# Fitting a minibinder to a bacterial YdhG-like protein

The surface we are covering is a spread of beta strands and loops on a bacterial YdhG-like domain-containing protein. One region offers positively charged side chains and hydroxyl groups, another a nonpolar patch, and a third a run of tyrosines with accessible backbone.

Here is the target: MAKNKTIPTKNSVADFLAGVADPGRRADCIRLAEIMTKETGYEPEMWGTAIVGFGSYDYKYESGHEGSAPLVAFSPRSNAISLYTSIESEEREQLREQLGKHKSGKGCIYISKLSDVNQPVLEKLIKASVKHLRKKYPAPGK

And here is our starting 92-residue minibinder: QNIFDVLDRLFASDELREFGRKFRDDVRQFARDEVRAEQGDDDDDDDDDDDDDDDVDYNFSSETIYNILLGFFIVNRLPTDLFEKRIEKILQ

The predicted pose of the binder on its target:
Amino acid sequence: MAKNKTIPTKNSVADFLAGVADPGRRADCIRLAEIMTKETGYEPEMWGTAIVGFGSYDYKYESGHEGSAPLVAFSPRSNAISLYTSIESEEREQLREQLGKHKSGKGCIYISKLSDVNQPVLEKLIKASVKHLRKKYPAPGK
Amino acid sequence: QNIFDVLDRLFASDELREFGRKFRDDVRQFARDEVRAEQGDDDDDDDDDDDDDDDVDYNFSSETIYNILLGFFIVNRLPTDLFEKRIEKILQ
């Protein structure tokens, strides 16, 4: 497959999540991966060595350089979970405001634990992010 | 390695320099947010004003820096092919 991005196996994600030291964060990340798998229809894949991503989309610059990114992703950190979702629309900003306890960072959302989060709102946010990105970056093969 | 030094070197390349000018403040703030999520306890309180944080804390393993910067490229749709091409040499 393409060599300019990481394409991990499911074993690599499972091994990575098993290595999350804090048991509560580990359980939360495993559950978050299940939620994202269900809401996106994609199996989790490692991006780099610490980002768990779901689906992908490609983009290209006039220079010929290219990029790929997951449709949604998360990364467990020592003191939070970073959520990588697109917040480029008012709909998604309104959903973020209903998410529950979180911090907004530049380009991502940080949560301490999944029990702080309104799961139906999280699910809507995931679906909205995928819908937005698929509209803006249609799947290849058309 | 200091993550800001790595950022400066990554974005100094010819192909990434324009992105660095456009995203300079954003990438630095993203890096601060991710570093604080990773360290967890940079307290606030210090009494010395001068510091800029003694923290010290912008020095991390190559793996940590790689994953933070990859996250920035993913979030901002920067050219990840260029990231992959350049980042390992910089992190050596």

All the structures and binding effects we discuss are computed, and none is measured.

At the outset, the binder's helix 2 meets target Arg77, Lys106 and Tyr110. Helix 3 lies against target Thr49, Ile51 and Tyr84, while the next loop and helix 4 follow the target from Tyr57 to Ser68. Both chains have an Arg77, so we need to keep the two apart. Every mutation is in the binder, and each variant is built on, and compared with, the best design so far.

## Variant 1

E34K+E63D+R77K+L78V scores below the starting design. In helix 2, Glu34 forms a salt bridge with target Arg77 and hydrogen bonds with target Ser82, Tyr84 and Tyr110. Lysine reverses the charge and loses them all, a likely cause of the drop. Binder Lys77 also gives up side-chain hydrogen bonds, while Asp63 and Val78 keep their bonds to the target.

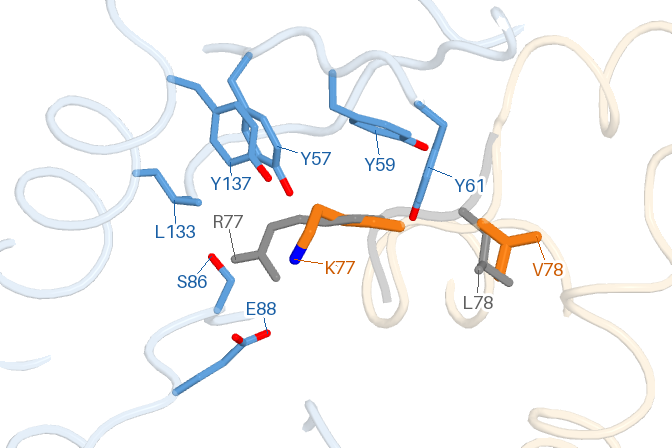
R77K+L78V near target Tyr57, Tyr59 and Tyr137, with old side chains gray, new ones orange and target residues blue. The close-ups each come from a single predicted structure, whose polar contacts are dashed; some don't hold up in repeat predictions, and the text doesn't count them.

## Variant 2

With F19D+G71S+P79E, predicted affinity decreases. Binder Phe19, in helix 2, rests against target Tyr61, and the small, charged aspartate finds no lasting partner. Binder Ser71 and Glu79 add hydrogen bonds to target Tyr84 and Ser63, respectively, but these may not repay the loss of an aromatic contact and a loop-stiffening proline.

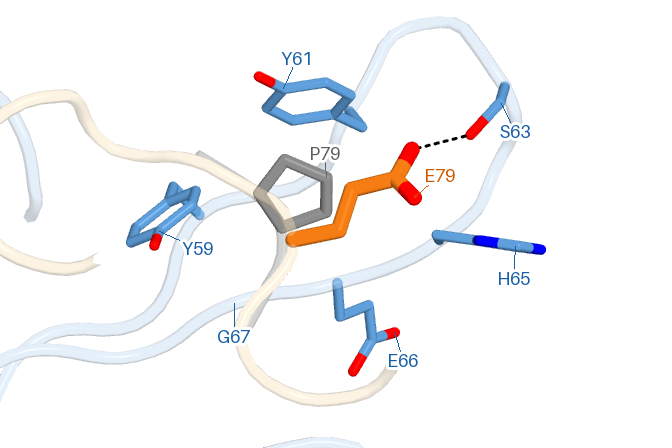
P79E beside target Tyr61, Ser63 and His65.

## Variant 3

E15D+E38D+N67D+R77P is disfavored by the calculation. Proline at binder loop position 77 still touches target Tyr59, but has no polar tip to bond with target Tyr57 or Tyr137. In helix 3, Asp67 loses a hydrogen bond to the backbone of target Ala50. Either loss could contribute, and we stay with the starting design.

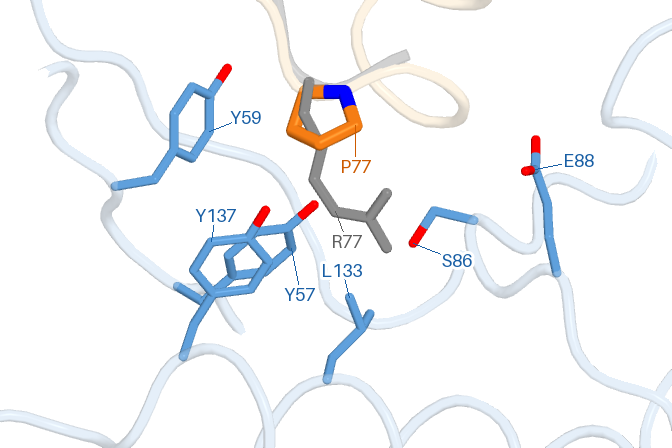
R77P among target Tyr57, Tyr59 and Tyr137.

## Variant 4

E63A+N67S+G71A+R77Q brings a predicted gain and becomes the best design so far. In helix 3, Ala71 sets a methyl group against target Tyr84, which glycine hardly reaches, and alanine generally suits a helix better. Binder Ser67 trades hydrogen bonds with target Thr49 and Ala50 for one with target Arg77, while binder Ala63 stays against that threonine.

In the loop, Gln77 keeps the hydrogen bond to target Tyr57. Being neutral, it gives up a salt bridge with target Glu88 but also removes a positive charge near target Lys136. The four mutations arrive together, so we cannot credit any one.

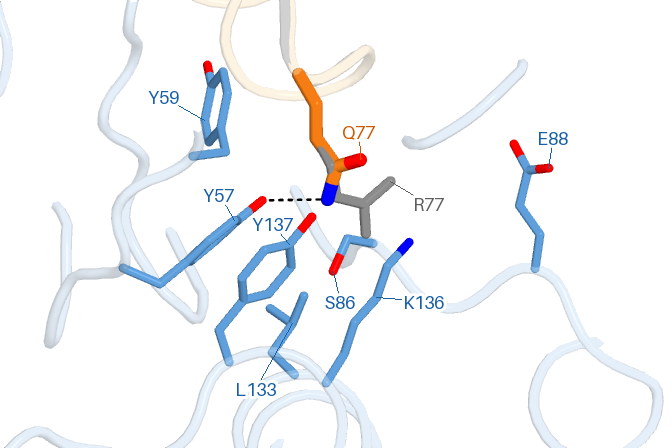
R77Q with target Tyr57, Tyr59, Glu88 and Lys136.

## Variant 5

For F19I+Y66F+Q77L, we see a large predicted loss. The calculation cannot place this binder reliably, so we reason from the earlier contacts. Leucine cannot make the side-chain hydrogen bond from binder Gln77 to target Tyr57, and isoleucine removes the aromatic ring lying against target Tyr61. Binder position 66, beside target Gly48, also loses its hydroxyl.

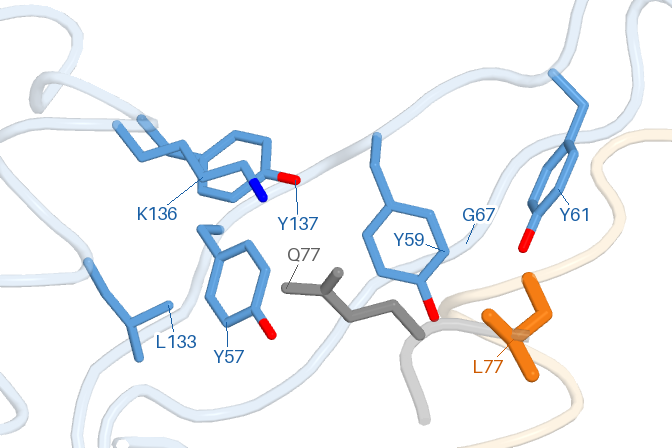
Q77L laid onto the earlier design's pose, near target Tyr57, Tyr59 and Tyr61.

## Variant 6

E15Q+A37I+A63Q+S67N is predicted to diminish binding. In helix 2, Ala37 makes backbone hydrogen bonds with target Asn79 and Ala80. Isoleucine keeps the side-chain packing but loses these bonds, perhaps because its branched bulk holds the chains apart. Binder Asn67 recovers its original bonds to target Thr49 and Ala50, at the price of the one to target Arg77.

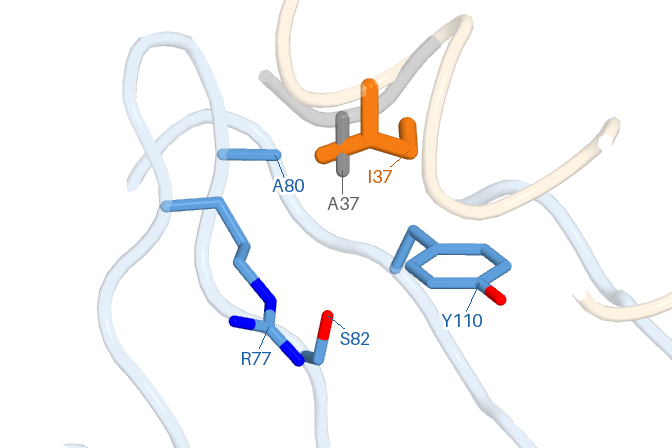
A37I against target Arg77, Ala80 and Tyr110.

## Variant 7

With E15Q+V27A+D81K, predicted affinity increases, and we carry all three mutations forward. In helix 4, Asp81 sits against target Glu66, acid beside acid. Lysine keeps the bond between the two backbones and adds a salt bridge. That is the most plausible source of the gain, though it is not tested alone: binder Gln15 only grazes target His65, and Ala27 has no persistent contact.

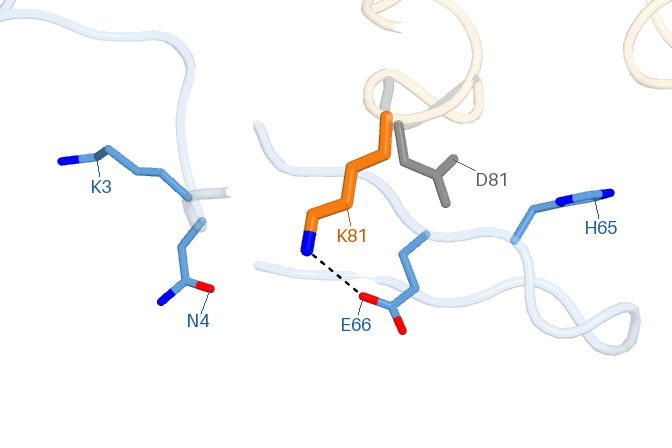
D81K next to target His65 and Glu66.

## Variant 8

E34D+L78V+L82V+E84L scores far below the best design so far. No dependable binding arrangement emerges. Aspartate keeps the charge of binder Glu34 but is one carbon shorter, so it may fall short of target Arg77 and the nearby hydroxyls. Valine likewise shortens binder Leu82, which leans on target His65.

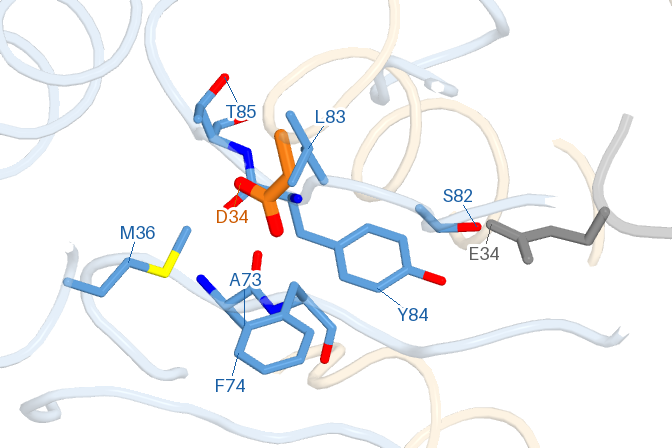
E34D superimposed on the earlier design's pose, with target Ser82, Leu83 and Tyr84.

## Variant 9

F30W+G40E+L70A is strongly disfavored by the calculation. In helix 3, Leu70 covers target Ile51, and alanine scarcely reaches it, plausibly leaving a nonpolar gap. In helix 2, the larger Trp30 contacts target Tyr84 and Cys108 instead of Lys106. Binder position 40 remains peripheral.

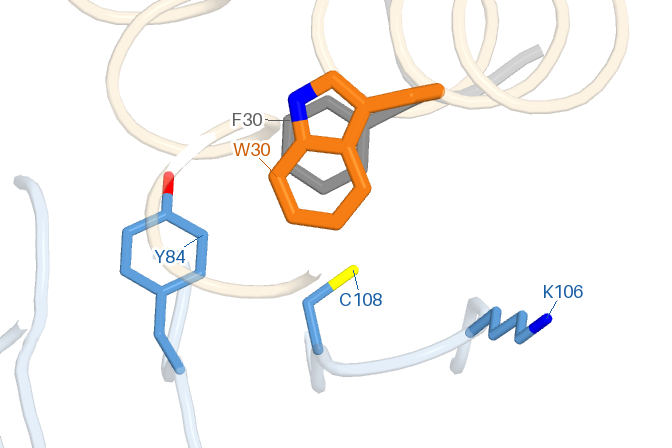
F30W among target Tyr84, Lys106 and Cys108.

## Variant 10

Q39M+S67P+L82F produces a steep predicted loss, and the modelled complex is too uncertain to read. Proline removes the hydroxyl that links binder Ser67 to target Arg77 and, lacking a backbone amide hydrogen, may distort helix 3. The other mutations, beside target Asn79 and His65, could contribute too.

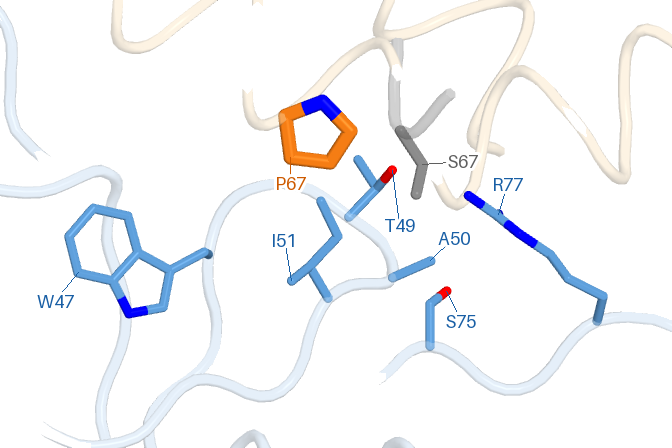
S67P laid onto the earlier design's pose, near target Thr49, Ala50 and Arg77.

## Variant 11

With D26T+S67P+I74A, predicted affinity decreases sharply. Binder Thr26, in helix 2, loses the salt bridge to target Lys106. In helix 3, Pro67 touches target Ala50 but makes no bond to target Arg77, and Ala74 gives up isoleucine's close fit against target Ala69 and Pro70. Charge pairing, hydrogen bonding and packing all suffer at once.

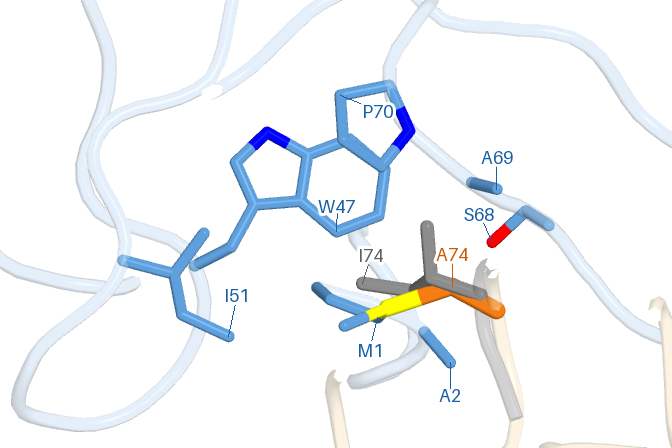
I74A facing target Trp47, Ala69 and Pro70.

## Variant 12

A37G+L70I+K81Q is predicted to diminish binding greatly. Without its methyl group, binder position 37 stops nestling against target Arg77 and Tyr110, and its backbone bond to target Asn79 goes too. Neutral Gln81 forfeits the salt bridge with target Glu66. Binder Ile70 still covers target Ile51, so the other two mutations are likelier causes.

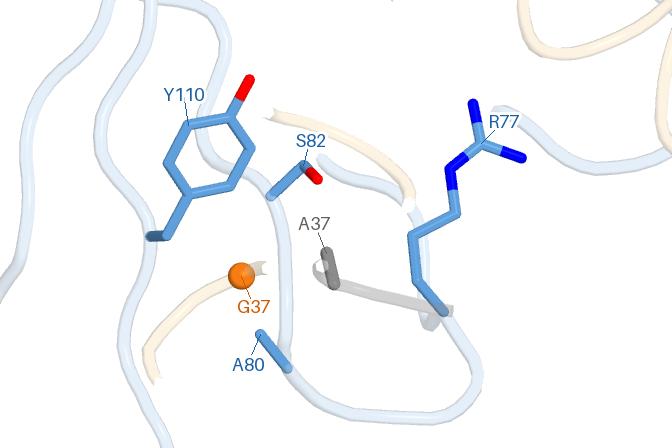
A37G beside target Arg77, Ala80 and Tyr110.

## Variant 13

D26E+D33S+A71I+E84R gives a large predicted loss, with no trustworthy placement on the target. In the best design so far, Asp33 bonds to the backbone of target Lys106, and Ala71 fits against target Tyr84. Serine may be too short for the first job and isoleucine too bulky for the second, but we have no new contacts to confirm this.

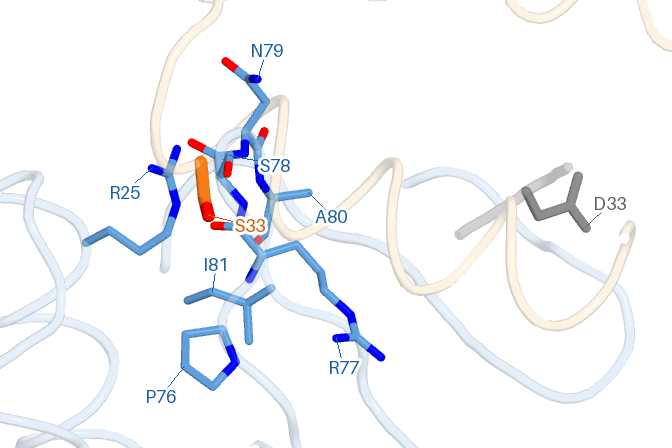
D33S superimposed on the earlier design's pose, with target Arg77, Ser78 and Asn79.

## Variant 14

D26N+F30T+A37G+L78I scores far below the best design so far. Helix 2 appears to loosen at several points: Asn26 cannot form the salt bridge with target Lys106, Thr30 merely brushes that lysine, and Gly37 again lets go of target Arg77 and Tyr110. Binder Ile78 keeps its backbone bond to target Tyr59, but Lys81, though unchanged, loses its salt bridge.

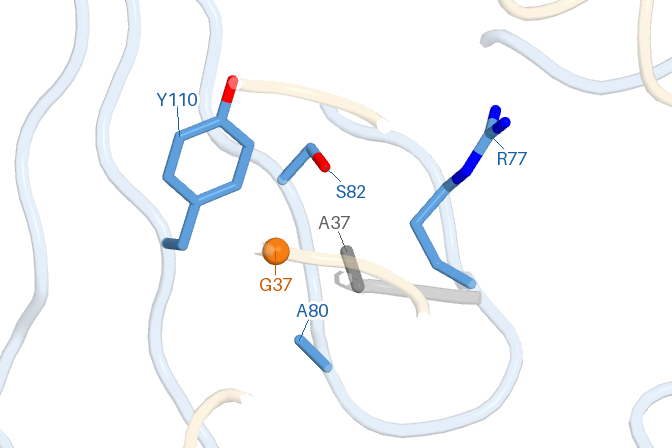
A37G with target Arg77, Ala80, Ser82 and Tyr110.

## Variant 15

Q15N+A37G+V75R is heavily disfavored by the calculation. This time binder Gly37 keeps the backbone bond to target Asn79, yet alanine's packing is still missing. In helix 3, Arg75 abandons valine's contact with target Tyr84 and pairs with target Glu88, close to the positive target Arg92. A new salt bridge may be worth little when repulsion and lost packing come with it.

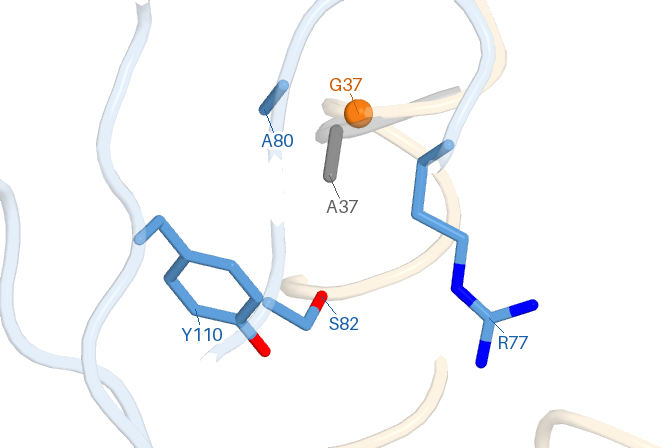
A37G near target Arg77, Ser82 and Tyr110.

## Variant 16

For D26Y+Q39A+L70R, predicted affinity decreases steeply. Binder Tyr26 still lies along target Lys106 but offers no opposite charge, and Ala39 loses a backbone bond to target Asn79. Binder Arg70 reaches target Trp47 and Ile51, though bringing a charge onto this nonpolar patch is probably costly.

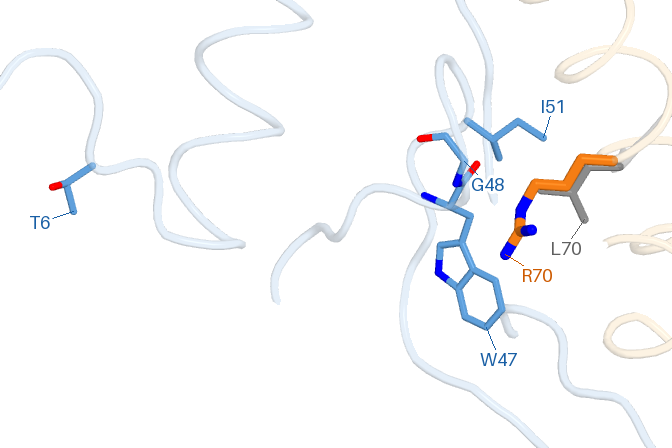
L70R against target Trp47 and Ile51.

## Variant 17

D33N+D41Y+D44N+L78Q leads to a major predicted loss, and the binder's position cannot be resolved. Three negative charges disappear, including loop residue Asp41, which pairs with target Lys103. Weaker attraction to this basic region is a reasonable guess, although binder Asp44 has no regular partner to lose.

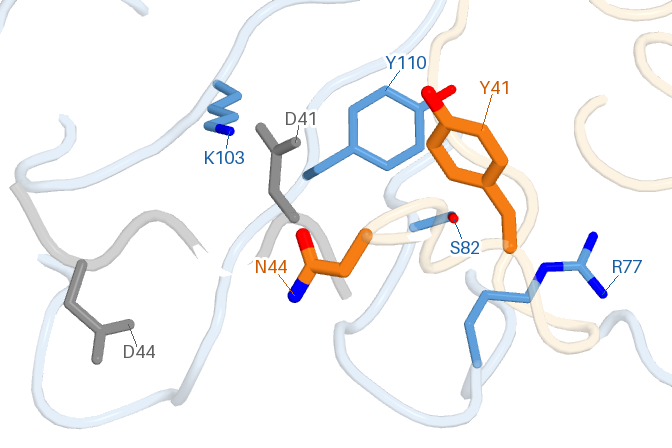
D41Y+D44N laid onto the earlier design's pose, near target Arg77, Lys103 and Tyr110.

## Variant 18

D26E+D46Q+P79D is predicted to diminish binding severely. Binder Pro79 sits against target Tyr61, whereas aspartate only skims the neighborhood. The backbone bond from binder Lys81 to target Glu66 also vanishes, suggesting that proline helps shape this loop. Binder Glu26 loses the salt bridge to target Lys106 despite keeping its charge, so length seems to matter there.

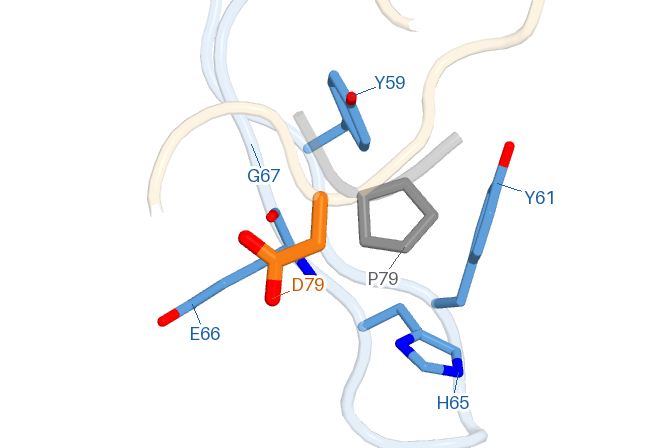
P79D among target Tyr59, Tyr61, His65 and Glu66.

## What this target wants from a binder

The best design overall is variant 7, which carries E15Q+V27A+E63A+N67S+G71A+R77Q+D81K and scores far above the start, with a confidently predicted interface.

Its sequence is: QNIFDVLDRLFASDQLREFGRKFRDDARQFARDEVRAEQGDDDDDDDDDDDDDDDVDYNFSSATIYSILLAFFIVNQLPTKLFEKRIEKILQ

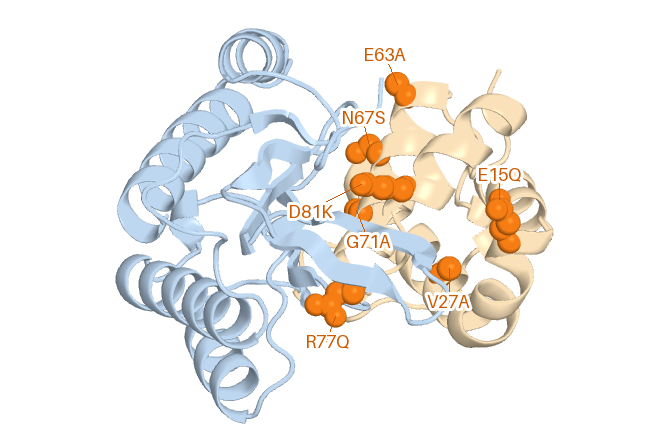
The whole final complex, with the target pale blue, the binder pale orange and side chains that differ from the start as orange spheres.

Because the mutations come in groups, our lessons for single positions are inferences. Along helix 2 and the following loop, the predictions favor acids of suitable reach: Asp26 for target Lys106, Glu34 for target Arg77 and its neighboring hydroxyls, and Asp41 for target Lys103. At binder position 37 they favor alanine, which supplies packing while letting the backbones meet.

On helix 3, they favor small residues at 63, 67 and 71, together with nonpolar bulk: Leu70 on target Ile51, Ile74 on target Ala69 and Pro70, and Val75 on target Tyr84. Elsewhere they favor a neutral, hydrogen-bonding Gln77 for target Tyr57, the rings of Phe19 and Pro79 against target Tyr61, and a positive Lys81 opposite target Glu66.

The predictions steer us away from glycine or bulk at binder position 37, proline within helix 3, shrinking or charging the nonpolar contacts, and neutralizing or resizing the acids that pair with the target.